Researcher: Which surface of the target does this antibody Fv cover? The target is small ribosomal subunit protein bS6 from Clostridia.

Target sequence: MRKYETIFILNPSFDEETVKANIEKFKGVIENGGGTVENVDFWGKRKLAYEISKVSEGFYTLVNFTANPELPRELDRIFRITDGVIRHIIVNEQV

Starting design: VH: QVQLVQSGAEVKKPGSSVKVSCKASGGSFRNYSYHWVRQAPGQGLEWMGIILPLYDLVYYNQRFKGRVTITADESTSTAYMELSSLRSEDTAVYYCARRDKFSKIYKGFDVWGQGTLVTVSS VL: DIVMTQTPLSLSVTPGQPASISCRSSQSLVRIFGSKSLHWYLQKPGQSPQLLIYEISNRASGVPDRFSGSGSGTDFTLKISRVEAEDVGVYYCMQYVQMPVTFGQGTKLEIK

Here is the predicted structure of the unmutated complex.
């Protein structure tokens, strides 16, 4: 089991219920894949002025989880095919 | 033991800036988020912002309207908070605190620095 | 911003007697993700704040079992079943459900 963090950004036009549904979906992907969600930080709608896409507005969510290395690959695949995910990052966090 | 050690007290004039450091010792820097919280004399706690050092990703309390800048240096395990355009109302003790991103037991701020008194007077 | 309101702001208690501190949020704290990120801190005189209760009802390490937390939605309570001299200080509730992080005003506990 290794420590991971993912940051994903959802379509800024989503209403609150759609944002919540997507976050629960991704938590479910982690849990159903044998991972454990350790933390969910919801930063809300914000406008990022740097590096990710110059100016990316959207709903920012951070999730910390532990999982076997196979799970981040599956999560990455699901992010890529989920309509409304504008951008995502998954990183292995070492202690 | 994991500790957050802050820089010493400062006396500043109105209109100037202050930069407070917060060095994490005895632990891994990237597994935590770092927060700055201030407390004016006889007042409560006021959250100023967060940094995730791995990404240099920050969120600031809008009450400071661009006067606060939070940075981190992973190589020295040190977080910084800079407050500009100082006013007498900014006289306070400034704390850094950390939050473990992976411990189910410590979902709040589990370690706090000792605080740094910043006095703004003419 | 989610406003956290504590009552009372000051409390004077005879040793051995119970104490109760209320924390009310301006919005439901469970409306997003079933979050339980309501925490309590104690700041003893001359010290940094220290985590007392996390996620509404869980005691931090080393916290005596005379401290308990409860609540849901917008209403949260910290109880001390038997106040001791070492419990003197200022108690803060804090929400970490959404940014910005916000604290209650604090409740000063004193011994009669």
């Amino acid at each position: 089991m290794r420590k991971y963090e993912t940051i994903f950004i959802l379509n800024p036009s989503f209403d609150e219920e759609t944002v919540k549904a997507n976050i629960e979906k991704f938590k479910g992907v982690i849990e159903n894949g044998g991972g454990t969600v350790e933390n969910v930080d919801f930063w809300g709608k914000r406008k990022l002025a740097y590096e990710i896409s110059k100016v990316s507005e959207g709903f920012y969510t951070l999730v910390n989880f532990t999982a076997n290395p196979e799970l981040p690959r599956e999560l990455d695949r699901i992010f890529r095919i989920t309509d409304g995910v504008i951008r995502h990052i998954i990183v292995n966090e070492q202690v | 033991q994991v500790q957050l050690v802050q820089s010493g007290a400062e006396v500043k004039k109105p209109g100037s800036s202050v930069k407070v450091s917060c060095k994490a010792s005895g632990g891994s820097f990237r597994n935590y988020s770092y927060h700055w919280v201030r407390q004016a004399p006889g007042q409560g706690l006021e959250w100023m912002g967060i940094i995730l050092p791995l990404y240099d990703l920050v969120y600031y309390n809008q009450r400071f309207k661009g006067r606060v800048t939070i940075t981190a240096d992973e190589s020295t395990s040190t977080a910084y908070m800079e407050l500009s355009s100082l006013r007498s109302e900014d006289t306070a003790v400034y704390y850094c605190a950390r939050r473990d991103k992976f411990s189910k037991i410590y979902k709040g701020f589990d370690v706090w620095g000792q605080g740094t008194l910043v006095t703004v007077s003419s | 911003d989610i406003v956290m309101t504590q009552t009372p702001l000051s409390l004077s208690v005879t040793p051995g007697q119970p104490a109760s501190i209320s924390c009310r949020s301006s919005q439901s704290l469970v409306r997003i993700f079933g979050s339980k990120s309501l925490h309590w801190y104690l700041q003893k005189p001359g010290q940094s704040p220290q985590l007392l209760i996390y996620e509404i009802s869980n005691r931090a390490s080393g916290v005596p079992d005379r401290f308990s937390g409860s609540g849901s939605g917008t209403d949260f309570t910290l109880k001390i079943s038997r106040v001791e001299a070492e419990d003197v200080g200022v108690y803060y509730c804090m929400q970490y459900v959404q940014m910005p992080v916000t604290f209650g005003q604090g409740t000063k506990l004193e011994i009669k």

Modeller: Mostly its strands, where W43 and other hydrophobic residues lie alongside acidic E5 and D41. Binder residues carry VH or VL, target residues have no prefix, and each chain is numbered sequentially. All structures and outcomes here are computed predictions, so real binding may differ.

Researcher: VH I50 rests against W43. Is VH I50->W a good or bad idea for binding?

Modeller: A bad idea; predicted binding drops sharply. The mutant has no reliable placement on the target, perhaps because a second bulky ring cannot fit beside W43.

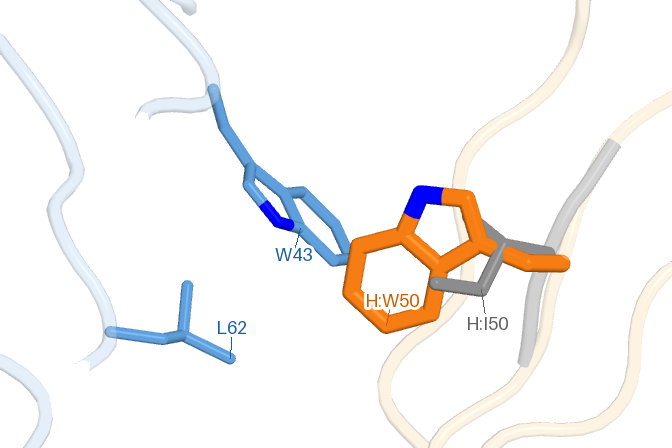
VH I50->W overlaid on the earlier pose near W43 and L62, with the old side chain gray, the new one orange and target residues blue. Here and below, any dashes link polar atoms that lie close in one sampled model; the discussion ignores those that don't recur across predictions.

Researcher: VH F102, in CDR-H3, touches K3, Y4, E38, N64 and E93. Predict the consequence of VH F102->I for target engagement.

Modeller: Probably far weaker engagement. No convincing complex emerges. A short, branched side chain presumably cannot cover what the flat ring does.

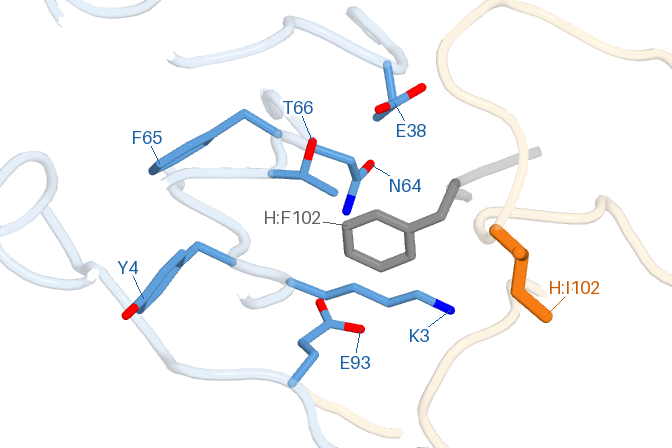
VH F102->I overlaid on the earlier pose, near K3, Y4, E38, N64 and E93.

Researcher: After VH F102->M, replacing that same ring, does the Fv bind more or less avidly?

Modeller: Much less avidly, the prediction suggests. The pose is again uncertain. Methionine is flexible and hydrophobic, so greasiness alone seems insufficient here.

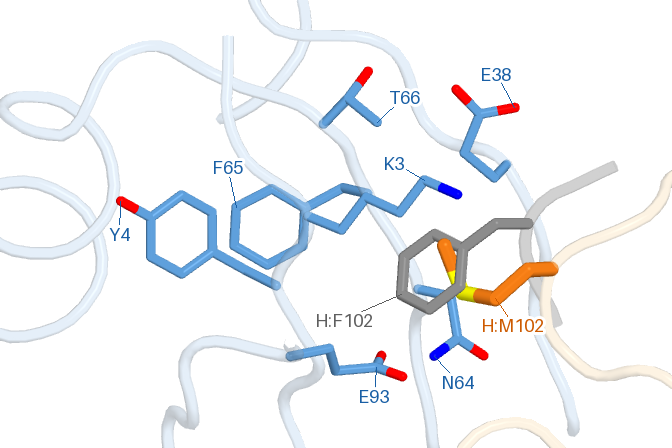
VH F102->M beside K3, Y4, E38, N64 and E93.

Researcher: VH R30 hydrogen-bonds to the backbone of N92. Does VH R30->E make a better binder?

Modeller: No, it is predicted to make a worse one, with no dependable pose. Glutamate cannot donate that hydrogen bond, and nearby E93 may repel it.

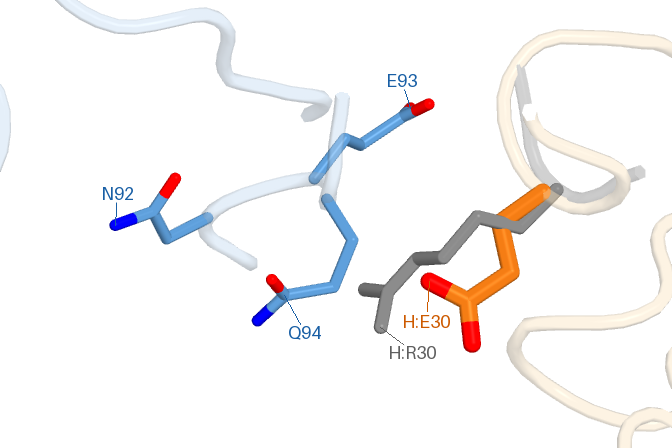
VH R30->E with N92, E93 and Q94.

Researcher: VH S28, in CDR-H1, only grazes V95. VH S28->M: good idea or bad?

Modeller: Neither, really. Predicted binding holds steady. Methionine also just brushes V95, apparently adding little, although VH L57 picks up L48 elsewhere. The starting sequence remains the working design.

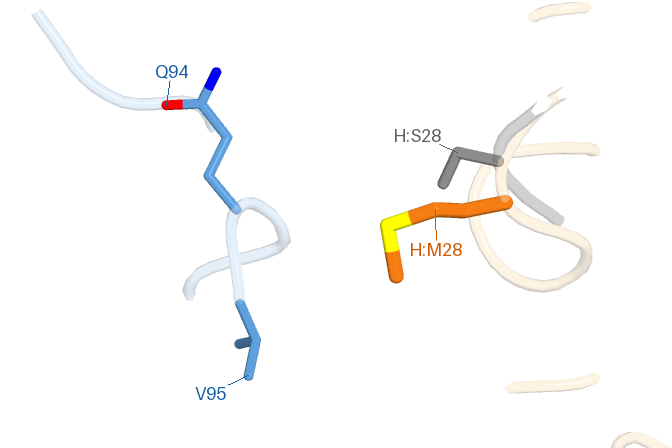
VH S28->M near Q94 and V95.

Researcher: VH Y59, in CDR-H2, leans on W43. What does VH Y59->N do to engagement?

Modeller: Engagement is predicted to strengthen, and this becomes the working design. Asparagine keeps W43 while touching and hydrogen-bonding to R46, so a compact polar group may suit this spot. VH L57 gains L48 and Y50, while VH L54 loses V91 and VH F102 loses Y4.

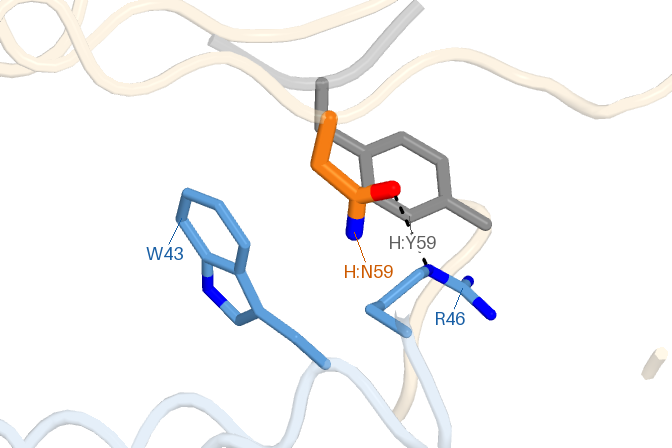
VH Y59->N with W43 and R46.

Researcher: In that design, VH S28 has no lasting target contact. After VH S28->I, is binding more or less avid?

Modeller: More avid, by the prediction, so the swap is kept. Isoleucine settles against Q94 and V95, while VH N31 gains contact with E93 and a hydrogen bond to the Q94 backbone. Its branched shape may steady the target's tail better than methionine does, though the two swaps sit in different backgrounds.

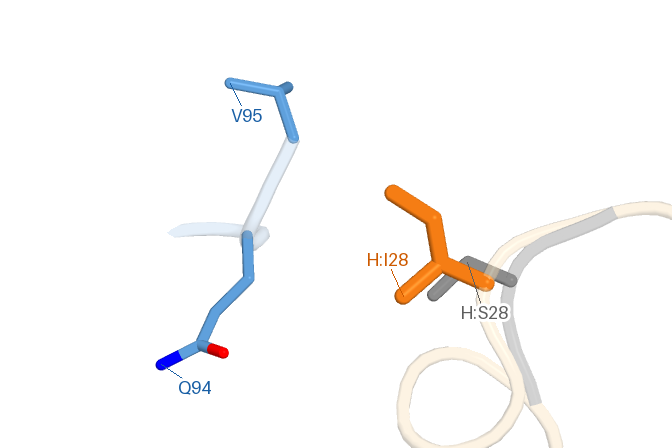
VH S28->I near Q94 and V95.

Researcher: With VH N31 now touching E93 and bonding to Q94, does VH N31->D make a better binder?

Modeller: No, a far worse one is expected. Aspartate forms a salt bridge with K3, but loses the backbone bond and puts negative charge near E93. Those costs probably outweigh the gains, which include VH L54 and VH K101 engaging E93. VH Y55 also loses I89, and VH L57 loses L48.

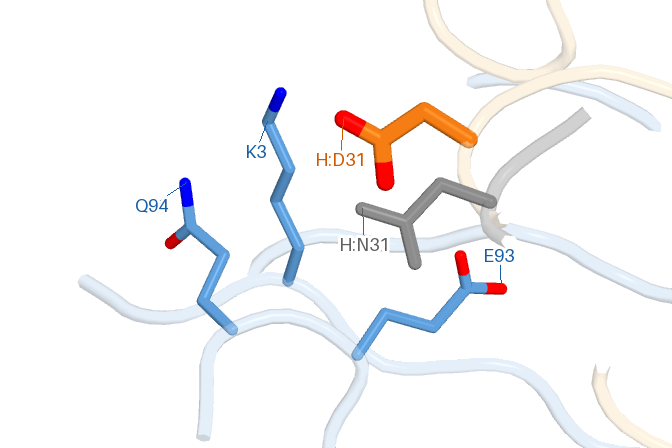
VH N31->D among K3, E93 and Q94.

Researcher: VH L52 sits against W43 and L62. Is VH L52->T a good idea or a bad one?

Modeller: A bad one; modelled binding falls steeply. Threonine reaches W43 but not L62, and VH N31 slips off E93. A smaller, more polar side chain likely fills this hydrophobic patch poorly.

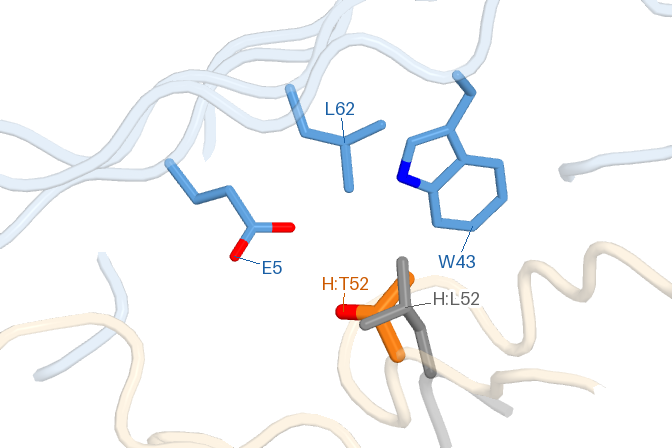
VH L52->T with E5, W43 and L62.

Researcher: VH K101 forms a salt bridge with E5 and touches N39 and N64. Predict the consequence of VH K101->R.

Modeller: Stronger engagement is expected, and the swap joins the working design. Arginine bridges both E5 and D41 and makes a backbone hydrogen bond with N64. Its broad charged head plausibly spans the two acids better than lysine can. VH L54 gains Q94, and VH F102 trades E38 for E5 and a backbone bond with K3. VH N31 loses E93, and VH L52 loses L62.

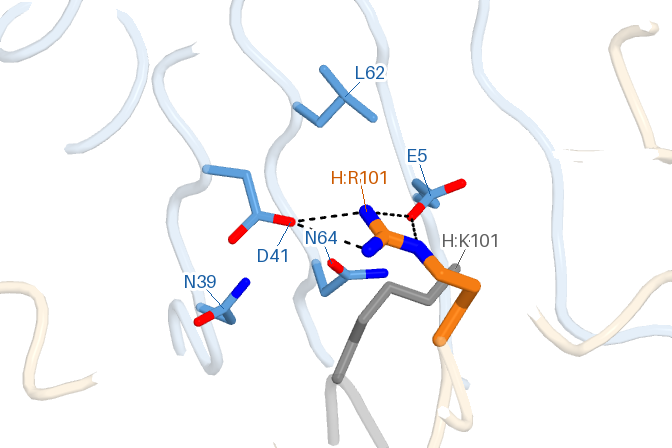
VH K101->R among E5, N39, D41, L62 and N64.

Researcher: VL Y96 scarcely reaches D41. After VL Y96->F, does the Fv bind more or less avidly?

Modeller: Apparently neither; computed binding looks about the same. Phenylalanine also just skims D41, suggesting the hydroxyl contributes little. The working design keeps tyrosine.

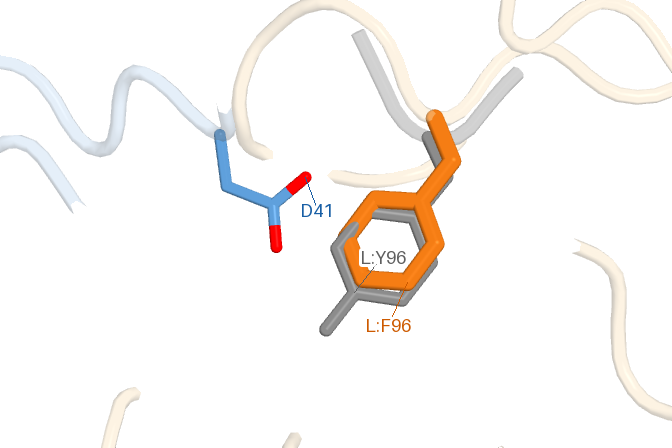
VL Y96->F beside D41.

Researcher: VH F102 now lies against K3, Y4, E5, N92 and E93, with that backbone bond to K3. Does VH F102->R improve the binder?

Modeller: No, predicted binding is much worse. Arginine retains only E93, and VH I28, VH N31 and VH L54 all stop packing against Q94. Even with acids nearby, positive charge seems no substitute for the ring's fit.

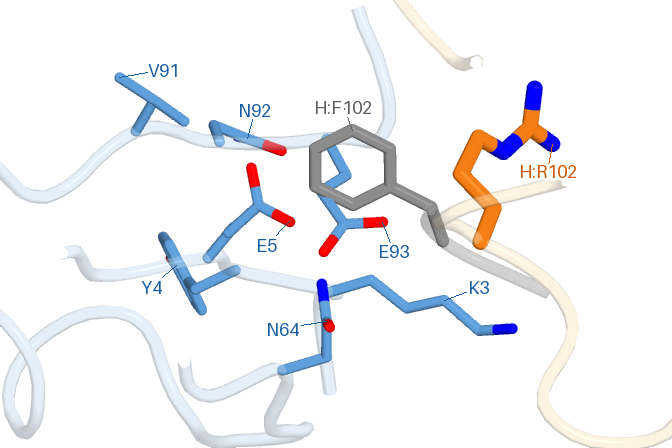
VH F102->R with K3, Y4, E5, N92 and E93.

Researcher: VH N31 rests on Q94 and bonds to its backbone. VH N31->Y: good idea or bad?

Modeller: Bad; predicted binding drops. Tyrosine keeps both interactions and adds E93, so its own contacts don't explain the result. Its bulk may shift other residues: VH I28 and VH L54 lose Q94, and VH R101 loses its bridge to D41, though VL Q98 gains F42.

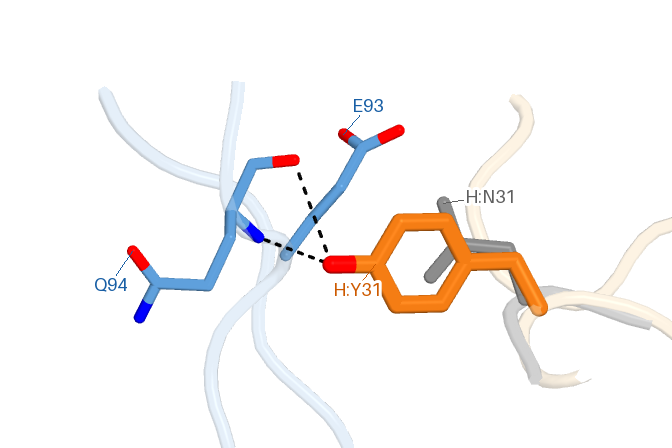
VH N31->Y near E93 and Q94.

Researcher: And what do you expect from VH N31->K, replacing that same partner of Q94?

Modeller: Probably weaker engagement. Lysine forms a salt bridge with E93 but gives up Q94. Again VH I28 and VH L54 lose Q94, and VH R101 loses D41. Taken together, the mutants here suggest a need for a small, neutral hydrogen-bonding side chain.

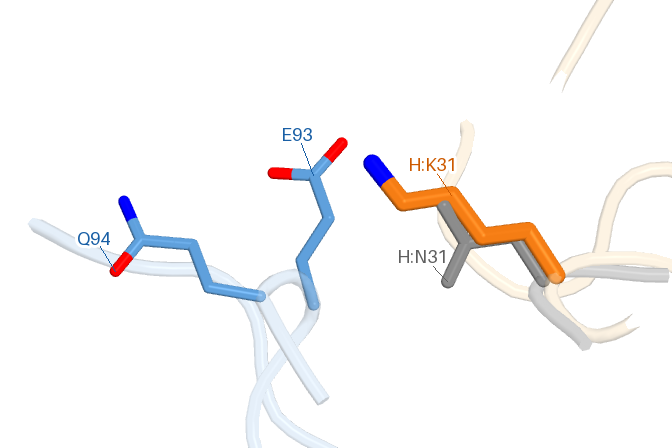
VH N31->K near E93 and Q94.

Researcher: VH I50 still contacts W43. After VH I50->L, is binding more or less avid?

Modeller: Neither, it seems; modelled binding is about unchanged. Leucine meets W43 too, so the position appears to accept a similarly sized aliphatic group, though not tryptophan's bulk. Isoleucine stays.

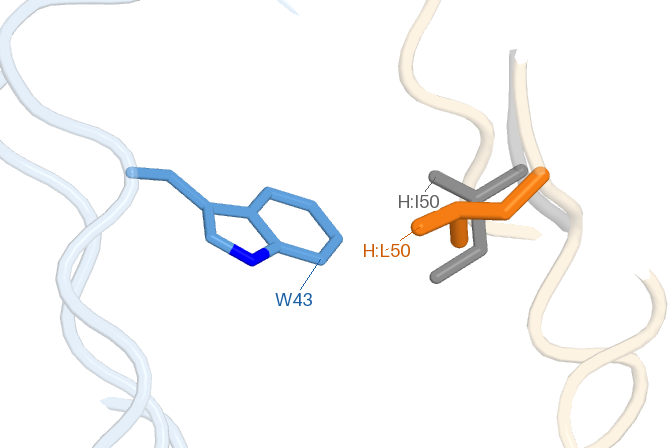
VH I50->L beside W43.

Researcher: Which design comes out best overall?

Modeller: The one carrying VH S28->I + VH Y59->N + VH K101->R. It is predicted to bind far better than the start, with a confidently modelled interface.

Final design: VH: QVQLVQSGAEVKKPGSSVKVSCKASGGIFRNYSYHWVRQAPGQGLEWMGIILPLYDLVNYNQRFKGRVTITADESTSTAYMELSSLRSEDTAVYYCARRDRFSKIYKGFDVWGQGTLVTVSS VL: DIVMTQTPLSLSVTPGQPASISCRSSQSLVRIFGSKSLHWYLQKPGQSPQLLIYEISNRASGVPDRFSGSGSGTDFTLKISRVEAEDVGVYYCMQYVQMPVTFGQGTKLEIK

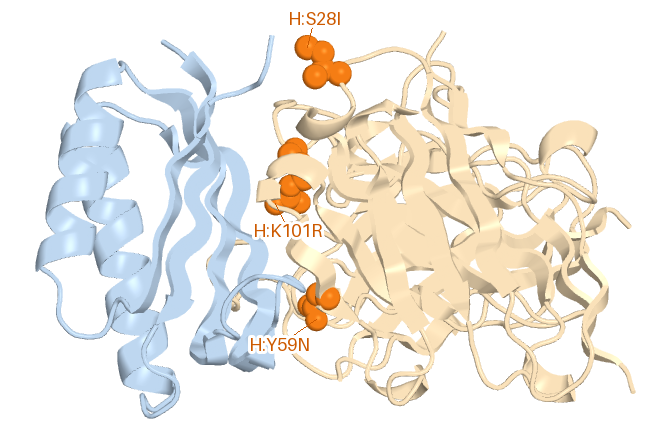
The whole final complex, with the target pale blue, the binder pale orange and side chains that differ from the start as orange spheres.

Researcher: So what does this target want from a binder?

Modeller: The predictions favor medium-sized hydrophobic side chains against W43 at VH positions 50 and 52, with a compact asparagine at VH 59. In CDR-H3 they favor VH R101, spanning E5 and D41, and the aromatic ring of VH F102. At the target's tail they prefer branched, hydrophobic VH I28 and small, neutral VH N31. VH Y55 on E5 and I7, VH R99 on D41 and VL F33 on I23 and F42 also support the modelled interface, though no swap tests them.

They argue against crowding W43, making VH L52 small and polar, removing the VH F102 ring, putting acids at VH 30 or 31, or enlarging VH N31. A new salt bridge is not enough when the contacts around it are lost.